Side-chain changes in a minibinder against an N-acetyltransferase domain-containing protein

The target was an N-acetyltransferase domain-containing protein.

Target sequence: MIETKRLILRQWKESDFEPFIIMGLDQDVMQFFPNLLTPQESLNLIQKISSLIHEKSWGFWAVELKESHQFIGFIGLHSQPEQFDFSPCVEIGWRLAKEFWKQGYATEGAKAVLDYGFNILNLDKIVSFTATINTPSQAVMEKLGMQKFKNFEHPKVPLHHELRAHVLYEITNTYSSKS

Starting minibinder sequence: SDSNVEGVDDREVWKGLKRKLSDAEVREYAEAMEEVLKLVKNPELKAKAEKIVEDFKNGKITLYQALVRNIILMYMYGDVEALNAMRRVLLSVR

Here is the predicted structure of the unmutated complex.
């Protein structure tokens, strides 16, 4: 679907299932989410995401390295119609396996996804949000040119949990005369 | 960002799957998986799942790999009964 210098962002396939399940069980990958994913939860997520890509031609794409053909995680867009006070919105998100961190893959893929969202989908604005303690993801958001907009509490994280405090970033389409 | 904020108790068990198993533990888990395969009625699924268990018994794959691959197969074939039974084997891992 989307191609970068080093990456292919594509529809999910069966060879992605095992490495994605492993990611959902990795405490380092999942450190900024309240819980790990069971294998069934990971497979259900893949089926939901894959179905959305089939229907819309966009979503949280599986990410493959061009050189090695390895699946490394996902990068993409997701509609958030009503969960938050800032809904409806379209969010950008990523999650990569630990061995592929700190190589610029998230930024590279996410830049291409922003371009797709603004130029192909004609979105006026794209958001991203994460736990306030997730400084690595905030650094990626800032490299993308996104700006911190506000703090909020994630409604599905329990009260007093260290992950409940979240930050919202946003970026607007430079081709749009309003948003 | 990802909005998944809930999980289930079996997450705690997955941490132990990567440890080295004794020969007795290999036999015990292989037998547990073979009991699950008795629930499988689809002959294609059963043959594929039996191959995975055999690879585990022969040391070609780890317990973790065998459990995950069998769960994926059972999910893909829609065999909810076998999937739940295989998940129970996973929860029994010490």
């Amino acid at each position: 679907m989307i191609e970068t210098k080093r990456l292919i962002l594509r529809q999910w396939k069966e060879s992605d299932f095992e490495p994605f399940i492993i990611m959902g069980l990795d405490q380092d990958v999942m450190q900024f989410f309240p819980n790990l994913l069971t294998p069934q939860e990971s497979l259900n997520l893949i089926q939901k995401i894959s179905s959305l890509i089939h229907e819309k031609s966009w979503g949280f794409w599986a990410v493959e390295l061009k050189e090695s053909h390895q699946f490394i995680g996902f990068i993409g867009l997701h509609s958030q119609p009503e969960q938050f006070d800032f809904s409806p919105c379209v969010e950008i998100g990523w999650r990569l396996a630990k061995e592929f961190w700190k190589q610029g893959y998230a930024t590279e893929g996410a830049k291409a996804v922003l371009d797709y969202g603004f130029n192909i989908l004609n979105l006026d604005k794209i958001v991203s949000f994460t736990a306030t303690i997730n400084t690595p993801s905030q650094a990626v958001m800032e490299k993308l040119g996104m700006q911190k907009f506000k703090n909020f509490e994630h409604p599905k994280v329990p009260l007093h949990h260290e992950l409940r405090a979240h930050v919202l970033y946003e970026i607007t389409n430079t081709y749009s005369s309003k948003s | 960002s990802d909005s998944n904020v809930e999980g289930v108790d079996d997450r705690e068990v997955w941490k132990g799957l990567k440890r080295k198993l004794s020969d007795a533990e290999v036999r015990e888990y292989a037998e547990a998986m073979e009991e699950v395969l008795k629930l499988v009625k689809n002959p294609e699924l059963k043959a594929k799942a039996e191959k995975i268990v055999e690879d585990f018994k022969n040391g070609k794959i780890t317990l973790y790999q065998a459990l995950v691959r069998n769960i994926i197969l059972m999910y893909m074939y829609g065999d909810v009964e076998a999937l739940n039974a295989m998940r129970r084997v996973l929860l029994s891992v010490r």

Nothing was measured at the bench; every structure and outcome here is a computational prediction.

The first mutant carried Arg87→Glu in binder helix 5, where the arginine had only grazed target Gln40. It scored far above the starting design and became the parent sequence, the basis for further mutation. Glu87 lay against target Pro39 and hydrogen-bonded to the Gln40 backbone. The binder shifted, bringing its Ile71 to target Pro39 and its Leu83 and Asn84 to Gln40, while helix 1 gave up some loop contacts. Pro39 and Gln40 begin a target helix, where exposed backbone NH groups probably suit a carboxylate better than a positive charge.

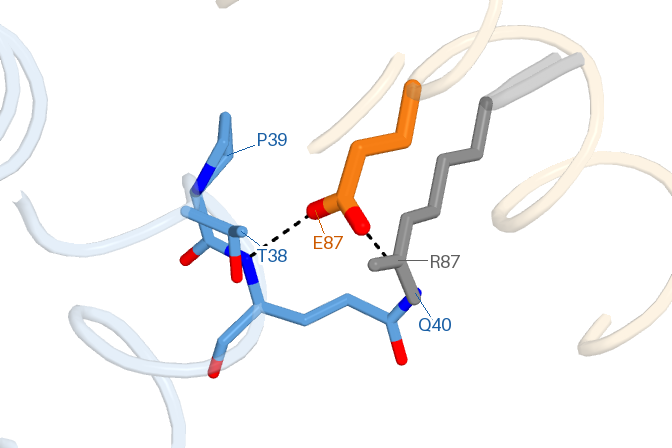
Arg87→Glu beside target Thr38, Pro39 and Gln40, with the old side chain gray, the new one orange and target residues blue. Only one of the repeated predictions is pictured each time, with dashes for its possible hydrogen bonds; the discussion ignores those that don't recur across predictions.

Asp10→Gly + Ile71→Trp changed a helix 1 residue touching target Leu36 and a helix 4 residue touching target Pro39. The pair was predicted to weaken binding greatly and was dropped. The binder adopted a different pose, with Trp71 against target Pro39, Gln40 and Leu43 and Gly10 hardly engaged. The bulky indole may have displaced the binder, or glycine may have loosened helix 1.

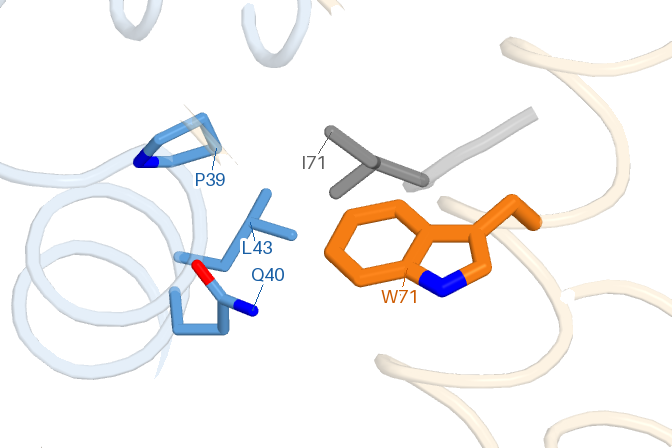
Ile71→Trp with target Pro39, Gln40 and Leu43.

Arg69→Met + Met76→Gly altered helix 4, where Arg69 formed a salt bridge with target Glu18 and Met76 brushed target Glu14 and Phe17. This mutant was a poorer predicted binder than the parent sequence. Neither new residue kept a steady contact, and the pose moved. Losing the salt bridge was a plausible cause, though glycine in a helix could also have contributed.

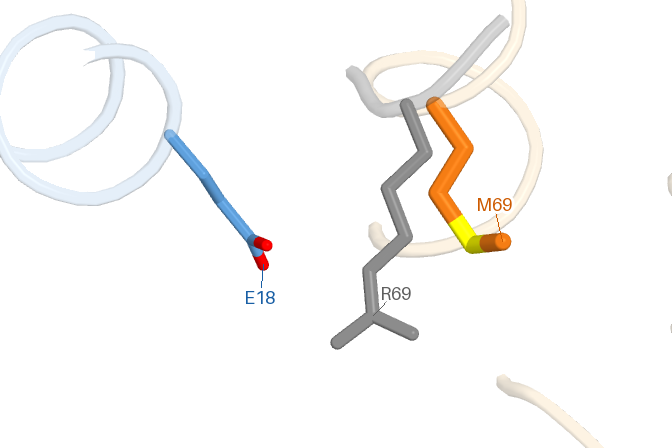
Arg69→Met with target Glu18.

Val5→Ser replaced a binder loop residue that had no lasting contact with the target. The mutant scored level with the parent sequence, which was retained. Serine found no partner either, which probably explained the indifference.

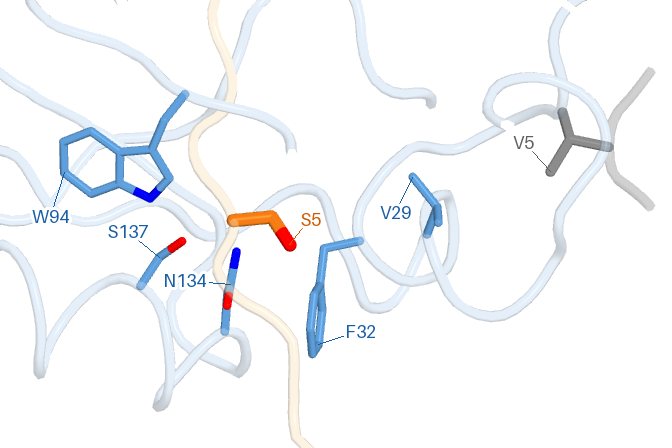
Val5→Ser, with the old binder overlaid on the new pose, and target Val29, Phe32, Trp94, Asn134 and Ser137.

Asp10→Leu exchanged the helix 1 aspartate lying against target Leu36. The mutation was predicted to strengthen binding and was carried forward. Leu10 reached along target Leu36, Leu37 and Thr38, and a shift in pose brought binder Val5 to target Thr38 and binder Arg11 to target Gln27. This largely nonpolar loop likely preferred leucine to a charged group that is costly to bury.

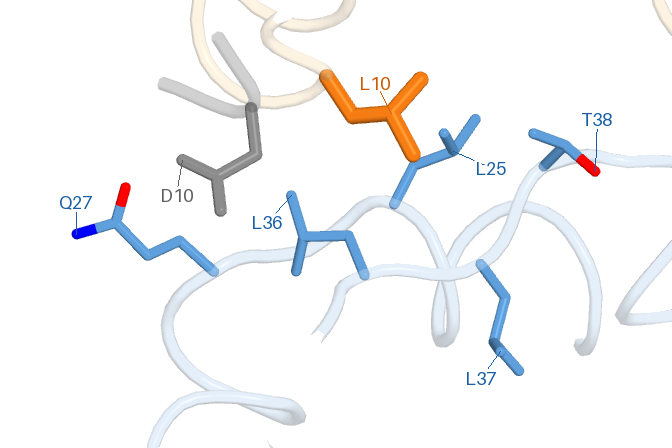
Asp10→Leu among target Leu25, Gln27, Leu36, Leu37 and Thr38.

Ser1→Thr + Glu87→Leu changed the binder's first residue, which skimmed target Pro34 and Asn35, and the glutamate that now touched target Pro39 and hydrogen-bonded to both backbone and side chain of Gln40. The result scored below the parent sequence. Thr1 made no regular contact, Leu87 kept only Pro39, and binder Asn84 also lost its bond to Gln40. The missing hydrogen bonds were the likelier cause, although the mutations were not tested separately.

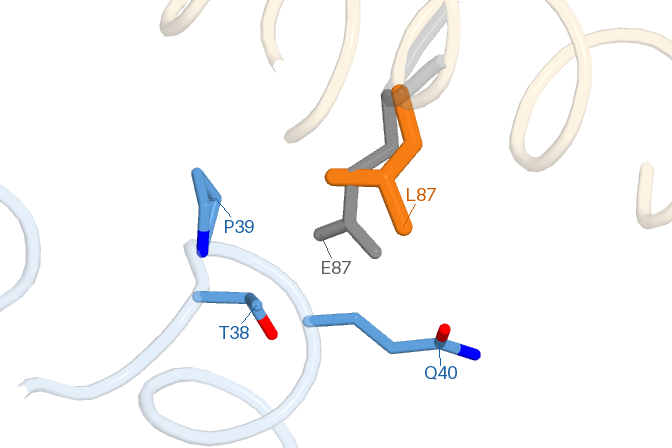
Glu87→Leu with target Thr38, Pro39 and Gln40.

Leu10→Phe put a ring where leucine had rested on target Leu36, Leu37 and Thr38. This mutant was expected to be a weaker binder, so leucine stayed. Phe10 reached target Leu25 but lost Leu37, and binder Glu87 no longer lay closely against target Gln40. Shape appeared to matter here as well as hydrophobicity.

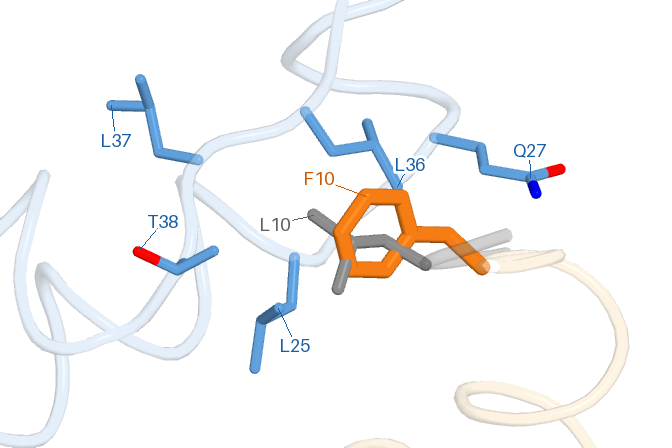
Leu10→Phe among target Leu25, Gln27, Leu36, Leu37 and Thr38.

Leu10→Ile + Ile71→Met altered the binder's contacts with the same target loop and with target Pro39, respectively. The combination scored far below the parent sequence. Ile10 lost target Leu37, Met71 stayed on Pro39, and binder Ile72 came away from target Leu43. A β-branched residue may have fitted the loop less well, and methionine may have been too flexible, but the size of the drop could not be assigned to either.

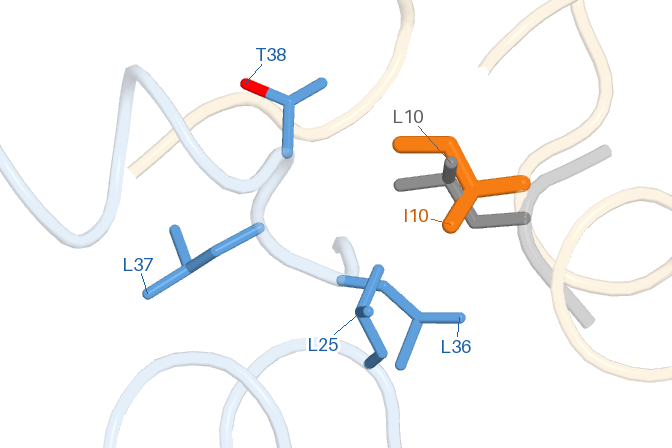
Leu10→Ile with target Leu25, Leu36, Leu37 and Thr38.

Tyr75→Met replaced a helix 4 tyrosine that leaned on target Leu43 and hydrogen-bonded to its backbone and to target Asn44. The change was predicted to diminish binding and was not kept. Met75 touched target Phe17 and Leu43 but formed neither bond, suggesting that nonpolar contact could not make up for the tyrosine hydroxyl.

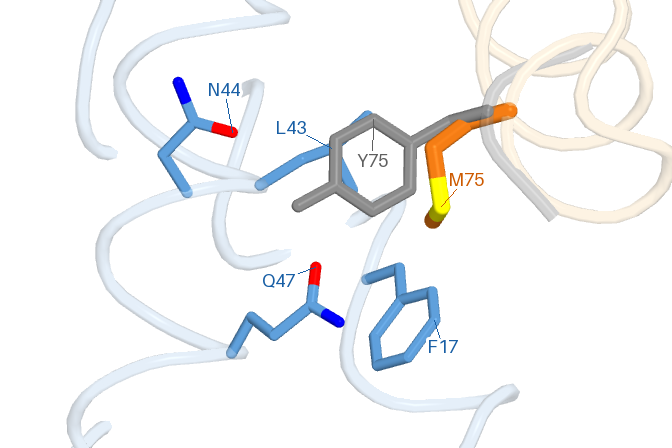
Tyr75→Met with target Phe17, Leu43, Asn44 and Gln47.

Ile72→Met changed the helix 4 residue nestled among target Phe17, Glu18, Ile21 and Leu43. The mutant was a poorer predicted binder than the parent sequence. Methionine touched the same residues, so the contacts did not explain the result; fixing a more flexible chain in place may have carried a cost.

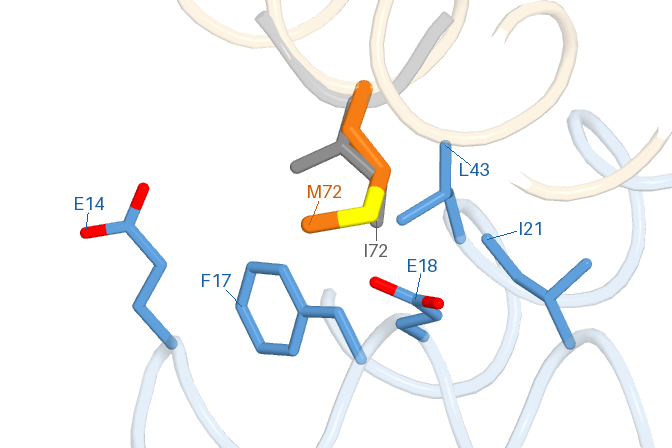
Ile72→Met among target Glu14, Phe17, Glu18, Ile21 and Leu43.

Asp2→Ser removed a charge from the binder's N-terminal loop, at a position with no consistent target partner. Predicted binding was essentially unchanged, and the parent sequence stood. Ser2 only brushed target Asn35 and Glu41, probably too lightly to matter.

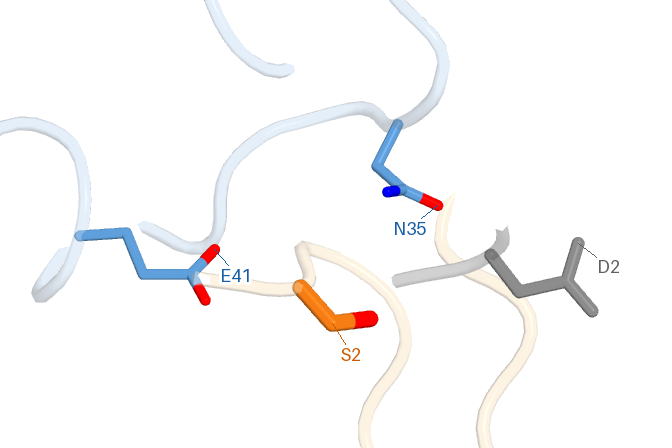
Asp2→Ser near target Asn35 and Glu41, with the old binder overlaid on the new pose.

Met76→Leu swapped a helix 4 side chain that rested on target Phe17. It scored about the same as the parent sequence and was not adopted. Leu76 kept Phe17 and added target Glu14, so either nonpolar residue seemed adequate.

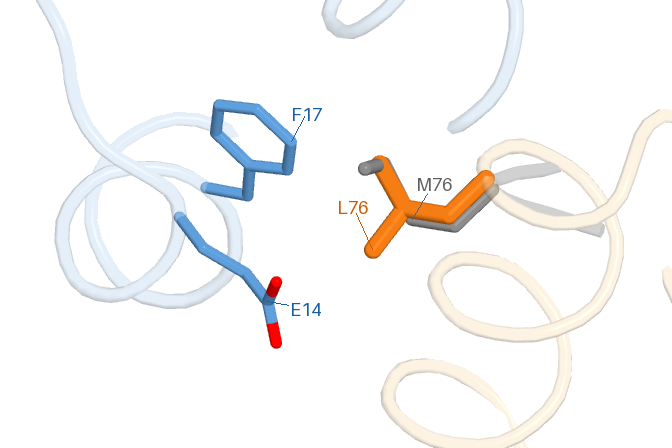
Met76→Leu with target Glu14 and Phe17.

Asp2→Glu lengthened the unengaged acidic residue in the binder's N-terminal loop. The prediction hardly moved, and aspartate was retained. Glu2 also made no steady contact, consistent with a position outside the working interface.

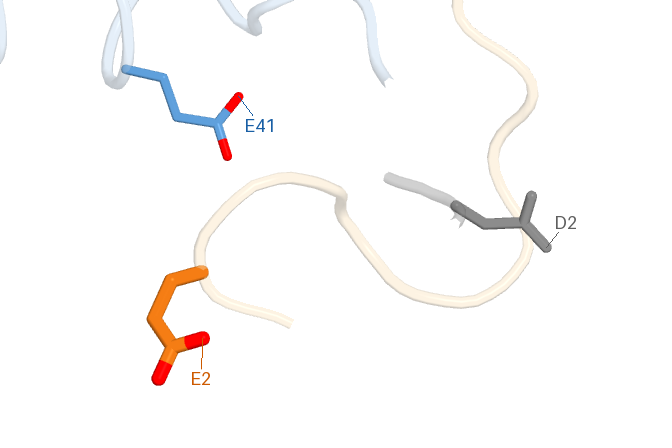
Asp2→Glu and target Glu41, with the old binder overlaid on the new pose.

Arg11→Phe replaced the helix 1 arginine lying against target Gln27. This mutation was predicted to weaken binding and was set aside. Phe11 still touched Gln27, leaving no clear explanation in the contacts, though an aromatic ring may have been less suited to that polar neighbor.

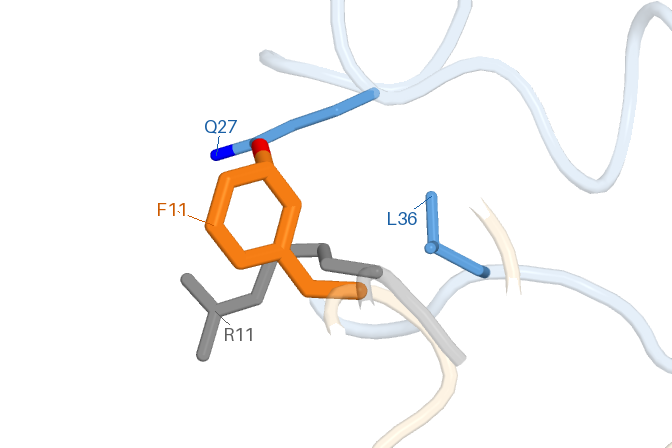
Arg11→Phe with target Gln27 and Leu36.

Tyr64→Met + Leu90→Phe changed a helix 4 residue on target Ile22 and a helix 5 residue on target Pro39. Together they were predicted to boost binding, and both entered the parent sequence. Met64 held on to Ile22, while Phe90 spanned target Pro39 and Leu25. The larger ring may have filled the space between those nonpolar residues, but neither mutation was tried alone, so the credit belonged to the pair.

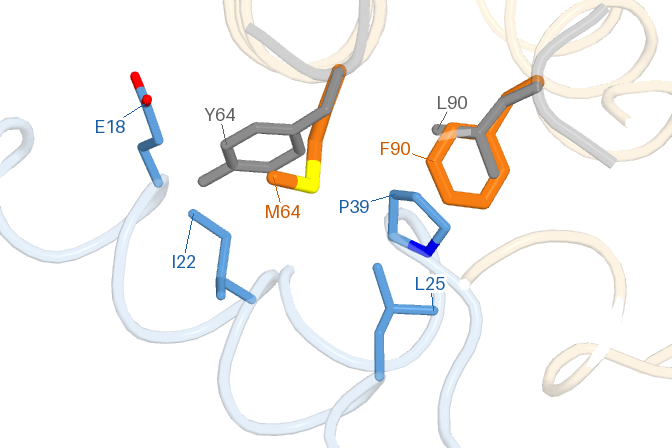
Tyr64→Met + Leu90→Phe with target Glu18, Ile22, Leu25 and Pro39.

Val68→Ile enlarged a helix 4 side chain in contact with target Glu18 and Ile21. The mutant scored on a par with the parent sequence, and valine stayed. Ile68 met the same residues, its extra carbon apparently tolerated without adding anything.

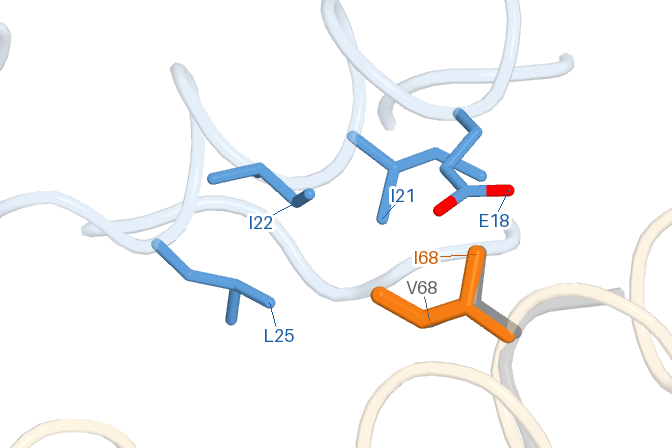
Val68→Ile with target Glu18, Ile21, Ile22 and Leu25.

Gln65→Lys placed a positive charge in helix 4, where glutamine had made glancing contact with target Glu18. Predicted binding stayed about the same, and the mutation was not kept. Lys65 likewise only grazed Glu18, suggesting that a nearby opposite charge offered little without a salt bridge.

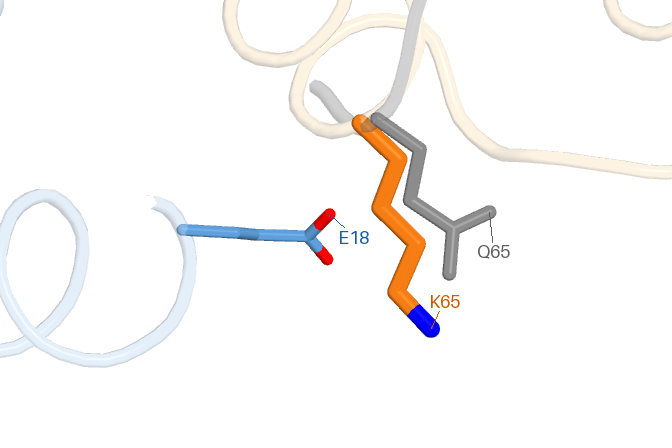
Gln65→Lys with target Glu18.

The best design overall carried Asp10→Leu + Tyr64→Met + Arg87→Glu + Leu90→Phe. It scored far above the starting design, and its interface was predicted with confidence.

Final minibinder sequence: SDSNVEGVDLREVWKGLKRKLSDAEVREYAEAMEEVLKLVKNPELKAKAEKIVEDFKNGKITLMQALVRNIILMYMYGDVEALNAMERVFLSVR

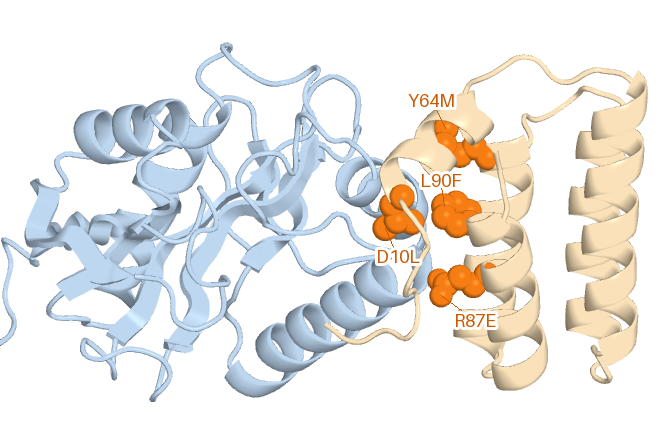
The whole final complex, with the target pale blue, the binder pale orange and side chains that differ from the start as orange spheres.

Taken together, the predictions favored nonpolar packing anchored by well-placed polar groups. The clearest preference was for glutamate at binder position 87, hydrogen-bonding to target Gln40 alongside binder Asn84. Tyrosine was favored over methionine at 75, where it bonded to target Leu43 and Asn44. Arginine at 69, paired with target Glu18, also looked worth keeping, though that evidence came from a double mutant.

Among the binder's nonpolar positions, the predictions favored leucine at 10 along target Leu36 to Thr38, and isoleucine at 72 among target Phe17, Ile21 and Leu43. Binder Met64 and Phe90 were favored as a pair, covering target Ile22, Leu25 and Pro39. Binder positions 2, 5, 65, 68 and 76 tolerated the changes tried. The predictions argued against arginine at 87, aspartate or phenylalanine at 10, phenylalanine at 11, and methionine at 72 or 75. Isoleucine remained the safer choice at 71, since both double mutants that replaced it were much poorer predicted binders, although each also changed position 10.